The target is an aspartyl-phosphate phosphatase of the Spo0E family, from Bacillaceae. The site considered here lies along its helices, and the binder is a 121-residue nanobody.

Target sequence: MKEKASYEKQQVQLEKLREKMVSAALTHGIHHPIVLHYSKQVDAKHNLLMEMAKEQKVNSNLTDCQMV

Starting nanobody: QVQLQESGGGLVQAGGSLRLSCAASRSISNILSLNWYRQPPGMQRELVATIIDDDTTAYADSVKGRFTISRDRARNTVYLQMNSLKPEDTGVYYCNAMVDDDDSDRILDYWGQGTQVTVSS

Predicted complex (target, then binder):
């Protein structure tokens, strides 16, 4: 419950960052330093979510255990 | 309004260590991330280390195992411990706080002025 809520919070933040990145690119161009900054933050948040999803998948797949 | 102030930069020999500090003018709630960026001479600013509100950290591959980001919530300060420094680590290091401001439904961005780190051979 607690970890799922944290994961969903991180997903919302990722979407906000992506929207911010796209808006900045449209306004300033894809080479603007602010776009690079948002891009790095998007990448970092995405990697965090991937690690959380691996942990969550292991826990939720106790009933969906896969062999080979 | 939050102001960030970096300190701890300087000249150090390769293999040496430095600890950077970033003091915030007040406590920051709803942190999306606290970050250290660096800008090497003639290059774009790059993300070095990040720490999020639950203290999970992430690092650029070039600094993993050598740099450590941490925070002291009581002092509103973020640290970057830099060990085994290389000439390639030379640059201006910037502290950055990204805040998810629920009141304005916006992401707020705060930057320090930067502190110079120079690693000589």

The site takes in target residues from Lys9 to Lys20 and from Leu36 to Glu55. Numbering is sequential along each chain, with no antibody scheme applied. All structures and effects on binding are computed rather than measured, so rankings are predictions. The starting nanobody, which has no reliable predicted pose, is the first reference.

Trial 1 makes the CDR1 substitution Leu32Glu; with no settled pose, the leucine has no assignable contacts. The variant ranks about level with the reference and is not kept. Trading a hydrophobic side chain for an acid leaves the placement uncertain.

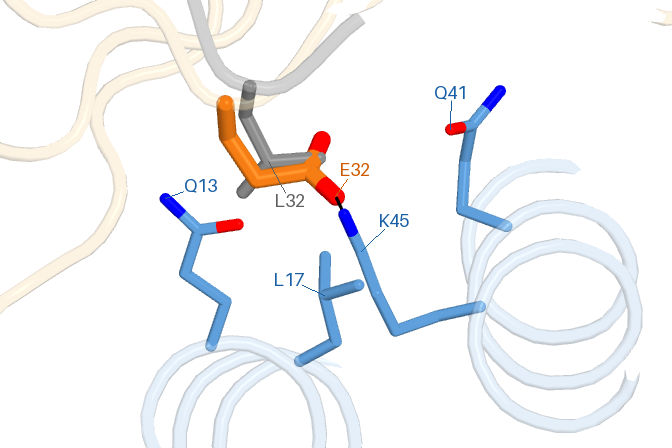
Leu32Glu with target Gln13, Leu17, Gln41 and Lys45; the old side chain is gray, the new one orange and target residues blue. The close-ups each come from a single predicted structure, whose polar contacts are dashed; the description keeps to bonds found in a majority of the models.

Trial 2 combines Asp100Tyr and Leu108Ala in CDR3, replacing an acid with a ring and trimming a leucine. The pair ranks lower and is dropped. No dependable pose emerges to show which substitution matters.

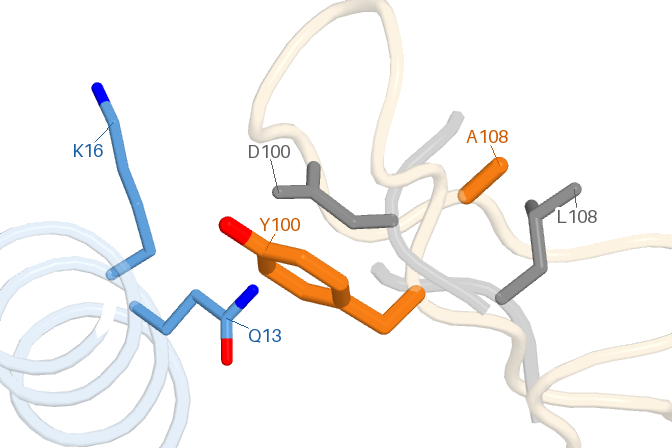
Asp100Tyr and Leu108Ala with target Gln13 and Lys16.

In trial 3, Asn35Ser shortens a polar CDR1 side chain while Asp109Asn neutralizes a CDR3 acid. This design ranks below the reference. Its placement is unresolved, so contacts offer no explanation.

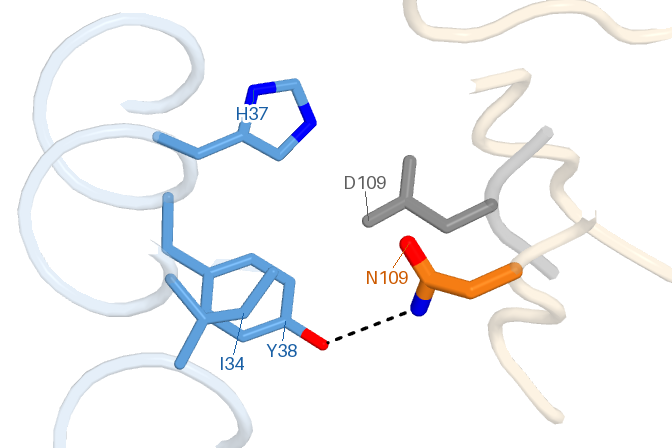
Asp109Asn with target Ile34, His37 and Tyr38.

Trial 4 moves a side-chain branch in CDR2 through Ile52Leu. The ranking is essentially unchanged, as might be expected of so conservative an exchange, and the reference stays.

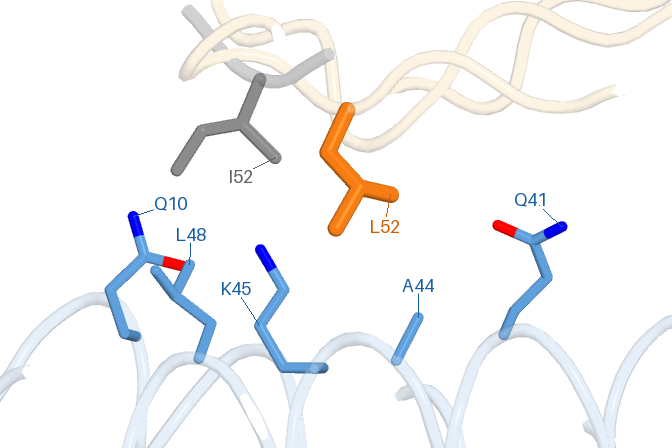
Ile52Leu with target Gln10, Ala44, Lys45 and Leu48.

Trial 5, Ile31Ser, makes a hydrophobic CDR1 position small and polar. It ranks alongside the reference, still without a settled pose, and isoleucine is retained.

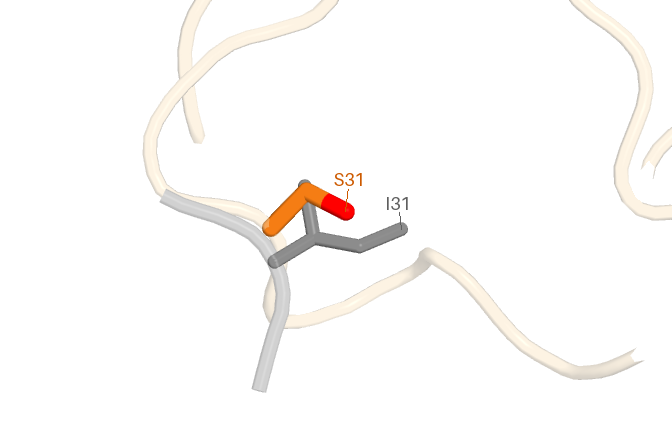
Ile31Ser, with no target residue near enough to draw.

Trial 6 removes a negative charge from CDR3 with Asp105Ser. The rank hardly moves and the pose remains uncertain, so the starting sequence is still the reference.

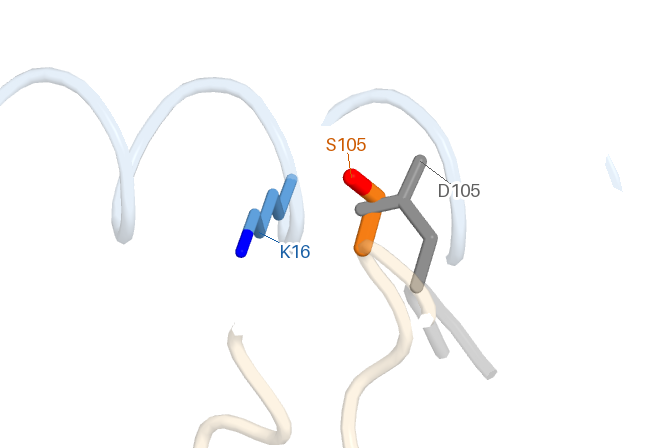
Asp105Ser with target Lys16.

Trial 7 pairs a truncation in CDR2, Ile52Ala, with a bulkier residue in CDR3, Met98Tyr. Together they rank lower. Lost hydrophobic surface or crowding could be responsible, but there is no reliable structure to decide between them.

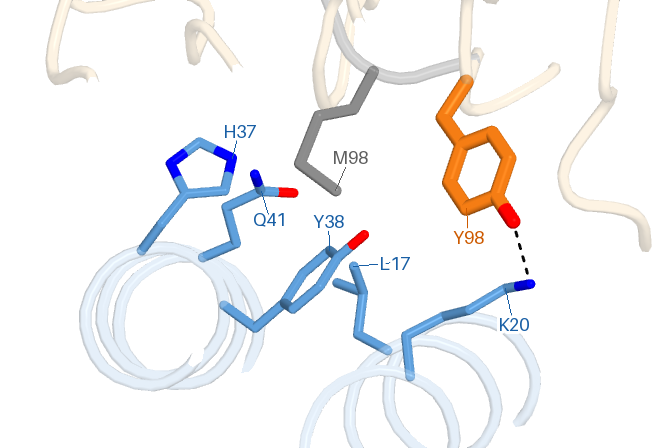
Met98Tyr with target Leu17, Lys20, His37, Tyr38 and Gln41.

Trial 8 reverses a CDR3 charge with Arg106Asp; the arginine has no assignable partner. The variant ranks higher and becomes the reference. The nanobody now adopts a defined predicted pose, in which Asp106 forms a salt bridge with target Lys20. The arginine probably faced repulsion from this lysine, whereas a carboxylate is attracted to it and may help hold the loop in place.

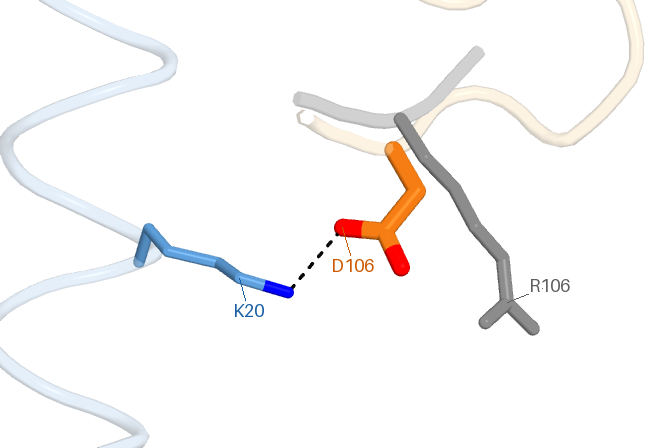
Arg106Asp with target Lys20.

Trial 9 introduces Thr56Arg in CDR2, where the threonine only grazes target Leu48 and Met52. It ranks higher, and Arg56 is carried forward with Asp106. The arginine lies against target Met52 and forms a salt bridge with target Glu55. Its length likely serves both purposes: the aliphatic stem covers the methionine, and the charged tip reaches an acid beyond the range of threonine.

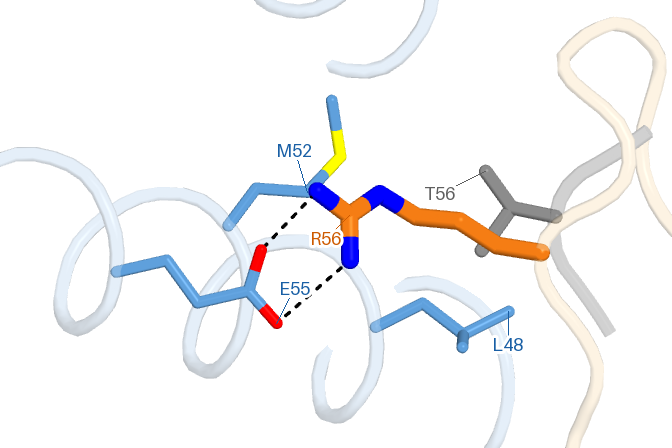
Thr56Arg with target Leu48, Met52 and Glu55.

Trial 10 combines Leu32Asp and Ile52Val. Binder Leu32 rests against target Gln13, Leu17 and Lys45, with a backbone hydrogen bond to that lysine, while binder Ile52 contacts target Gln10 and Leu48. The result ranks lower, and neither substitution is kept. Asp32 retains the Gln13 contact and backbone bond and adds a salt bridge to Lys45, but gives up the other packing. Val52 keeps only Leu48. Elsewhere, binder Arg56 gains contact with target Leu48, and binder Asp100 loses its salt bridge to target Lys16. The losses may outweigh the new charge pair, though the two substitutions cannot be separated.

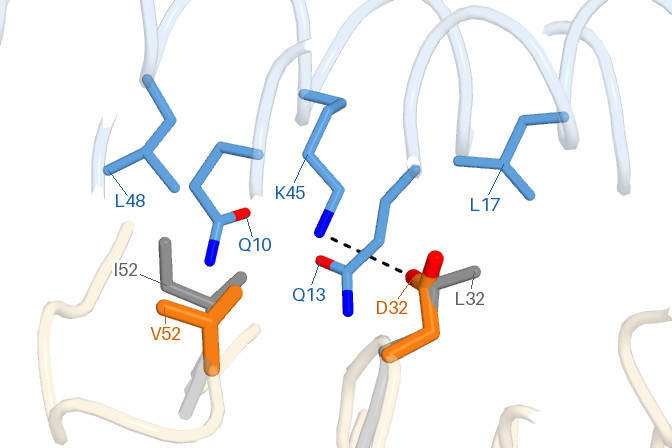
Leu32Asp and Ile52Val with target Gln10, Gln13, Leu17, Lys45 and Leu48.

Trial 11 tests Thr57Ile, at a CDR2 position that just brushes target Leu48. The design ranks far lower. Ile57 finds no stable partner, and its neighbors rearrange. Binder Ile52 shifts from target Gln10 to Ala44, binder Asp53 exchanges a salt bridge with target Lys9 for a hydrogen bond to Gln10, and binder Asp54 loses its hydrogen bond to target Ser6. This suggests that the threonine matters mainly for the shape of the loop.

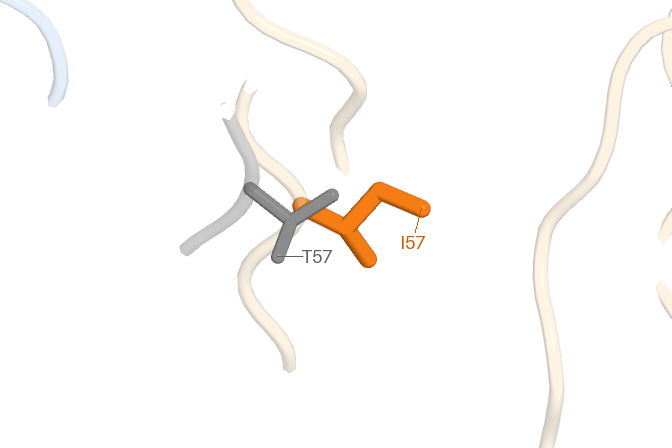
Thr57Ile, with no target residue within drawing distance.

In trial 12, Asp109Ser replaces a CDR3 acid that hydrogen-bonds to target His37. It ranks lower than the reference. Serine still bonds to the histidine, but binder Leu32 no longer packs against target Lys45. The local contacts do not explain the drop well; the charge or reach of aspartate may matter, which would also fit trial 3.

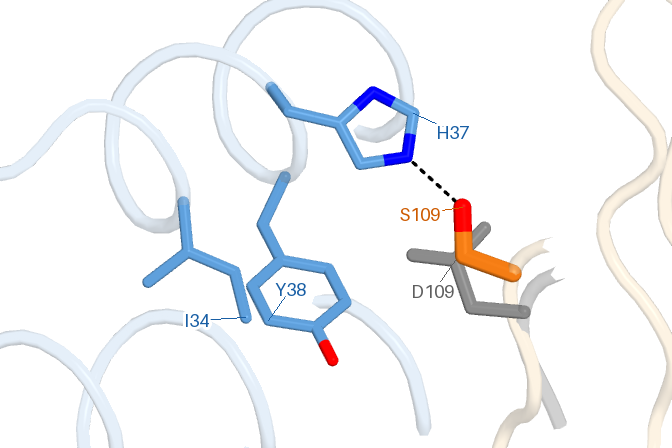
Asp109Ser with target Ile34, His37 and Tyr38.

Trial 13 joins Leu32Asp to Asp105Tyr. In the reference, Leu32 touches target Gln13, Leu17 and Lys45, and Asp105 forms a salt bridge with target Lys16. This combination ranks higher, and both substitutions enter the reference. Asp32 keeps the Gln13 contact and engages Lys45 through both a backbone hydrogen bond and a salt bridge, while Tyr105 lies against Lys16. New hydrogen bonds link binder Asn30 to target Lys9, the binder's Ile31 backbone to target Gln13, and binder Tyr37 to the backbone of target His37. The bond from binder Asp54 to target Ser6 disappears. A better-seated CDR1 plausibly contributes, but neither substitution can take sole credit, especially as Leu32Asp also appears in the lower-ranking trial 10.

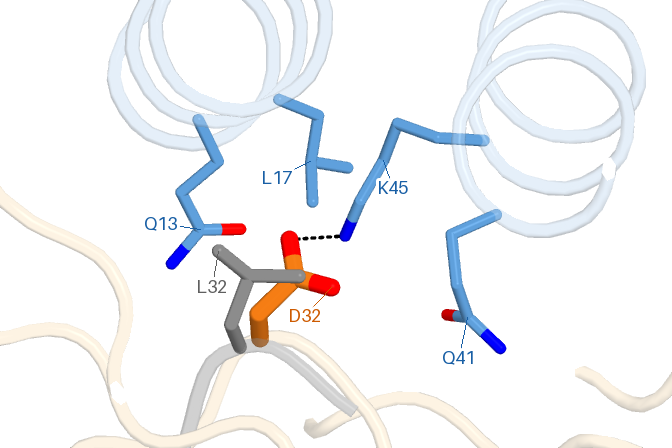
Leu32Asp with target Gln13, Leu17, Gln41 and Lys45.

Trial 14 makes Ile107Tyr in CDR3. The isoleucine nestles among target Gln13, Lys16 and Leu17, and its backbone hydrogen-bonds to target Lys20. The variant ranks far below the reference. Tyrosine touches the same patch but loses the backbone bond, and the hydrogen bonds from binder Asn30, Ile31 and Asp32 go too. The ring is probably too large for this spot and displaces neighboring CDR1.

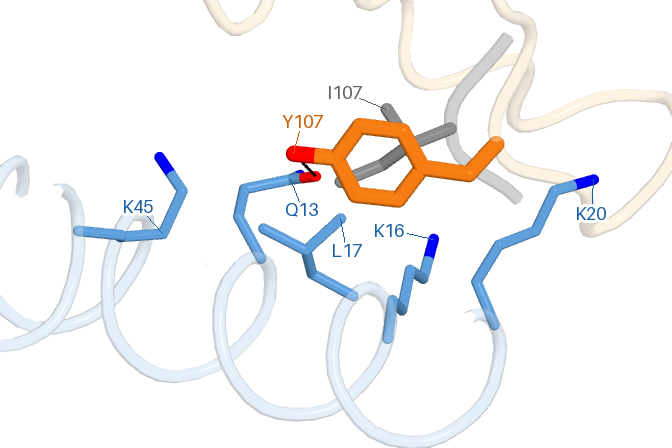
Ile107Tyr with target Gln13, Lys16, Leu17, Lys20 and Lys45.

Trial 15 couples Asp54Trp, at a CDR2 position in faint contact with target Met52, to Ile107Gln, at the position packed against target Gln13, Lys16 and Leu17. The pair ranks far lower, and the nanobody can no longer be placed reliably. A polar amide may be a poor substitute for isoleucine beside the target's leucine, though the bulky tryptophan could also be responsible.

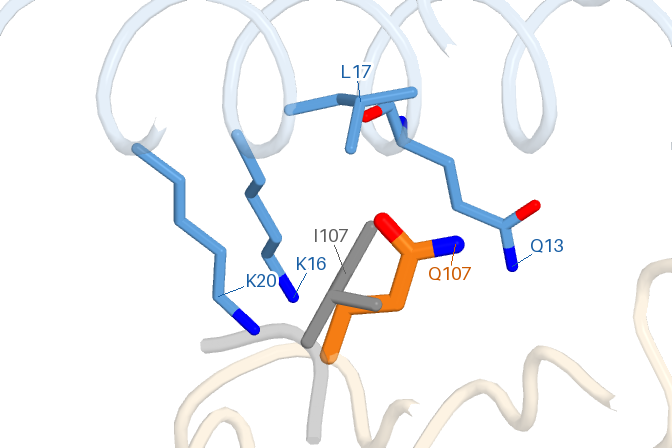
Ile107Gln with target Gln13, Lys16, Leu17 and Lys20.

Trial 16 is Asp100Ile. This CDR3 aspartate packs against and hydrogen-bonds to target Gln13, and forms a salt bridge with target Lys16. With isoleucine, the design ranks lower. Only the packing survives at this position. Binder Asp102 also loses its salt bridge to Lys16, and the bonds from binder Asn30 to target Lys9 and from binder Tyr37 to the target's His37 backbone vanish. The carboxylate appears to support a polar network that a hydrocarbon cannot maintain.

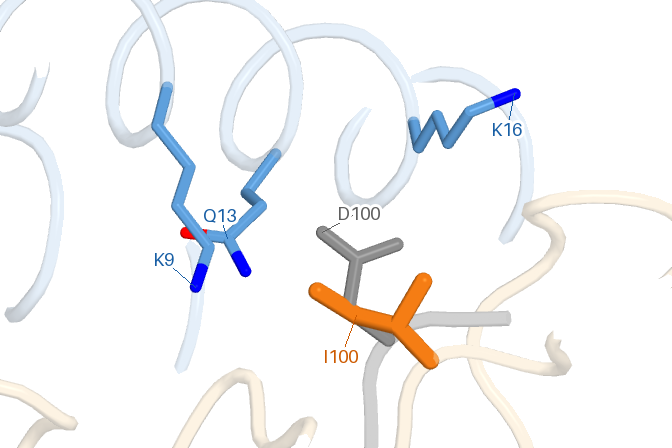
Asp100Ile with target Lys9, Gln13 and Lys16.

Trial 17 brings together Asp54Leu and Val99Leu. Binder Asp54 skims target Met52, and Val99 in CDR3 has no persistent target contact. The design ranks much lower. Neither leucine engages the target steadily. Binder Asp53, Arg56 and Asp100 gain contacts with target Gln10, Leu48 and Lys9, respectively, but the CDR1 hydrogen bonds from Asn30, Ile31 and Asp32 are lost. Either substitution may be shifting the loops indirectly.

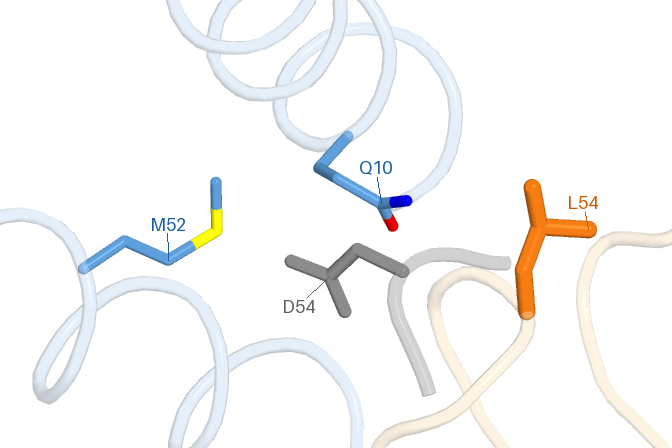
Asp54Leu with target Gln10 and Met52.

Trial 18 combines Asn96Leu and Asp106Ala in CDR3. Asn96 lightly touches target His37 and Gln41, and Asp106 pairs with target Lys20. The variant ranks lower, leaving the reference in place. Leu96 remains a marginal contact, while Ala106 loses the salt bridge and merely grazes target Lys16. Also lost are the hydrogen bonds from binder Ser33 to target Gln41 and from binder Tyr37 to the target's His37 backbone, along with the packing of binder Gln44 on target Leu36. Removal of the acid is a likely cause given trial 8, although it is not isolated here.

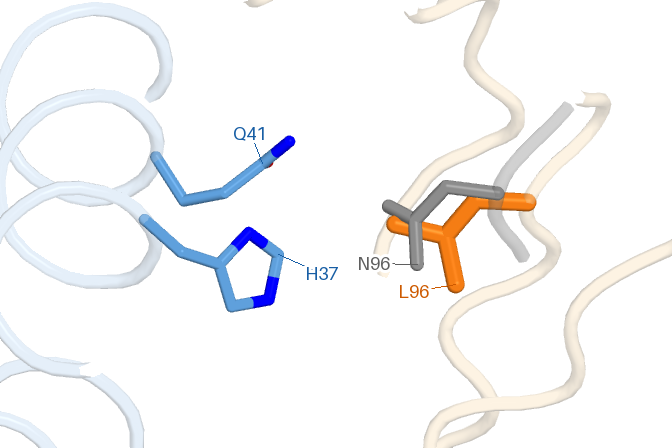
Asn96Leu with target His37 and Gln41.

The best design overall is that of trial 13, carrying Leu32Asp, Thr56Arg, Asp105Tyr and Arg106Asp. It ranks far higher than the start, and its interface is predicted with moderate confidence.

Final nanobody: QVQLQESGGGLVQAGGSLRLSCAASRSISNIDSLNWYRQPPGMQRELVATIIDDDRTAYADSVKGRFTISRDRARNTVYLQMNSLKPEDTGVYYCNAMVDDDDSYDILDYWGQGTQVTVSS

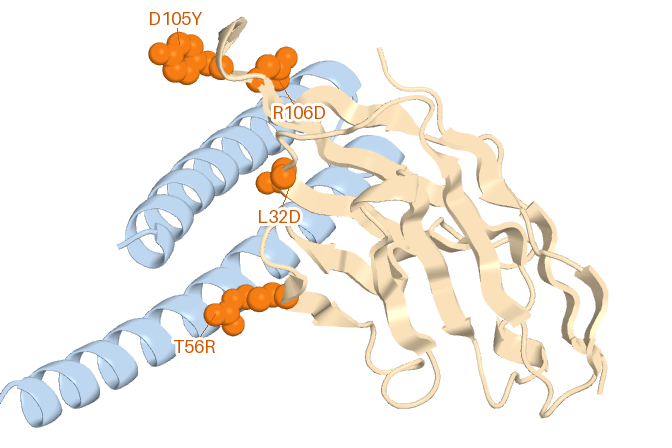
The whole final complex, with the target pale blue, the binder pale orange and side chains that differ from the start as orange spheres.

Against this target, the predictions favor acids facing the helical lysines: binder Asp106 at target Lys20, binder Asp100 and Asp102 at target Lys16, and binder Asp32 at target Lys45. Support for Asp32 comes only in combination with Tyr105, whose ring rests on Lys16. Near target Met52 and Glu55 the preferred charge reverses, and a long, positive side chain suits binder position 56. Position 107 does best with a compact hydrophobe, isoleucine, against target Gln13, Lys16 and Leu17. Around target His37, Tyr38 and Gln41, the modelled interface uses hydrogen bonds from binder Ser33, Asn35, Tyr37 and Asp109, with packing from binder Met98 and Trp111.

The predictions disfavor arginine at binder position 106, removal of the acids at 100 or 109, and tyrosine at 107. They also argue against larger hydrophobic residues at 57, or at 54 and 99 together, since positions with little direct contact can still alter how the loops meet the target.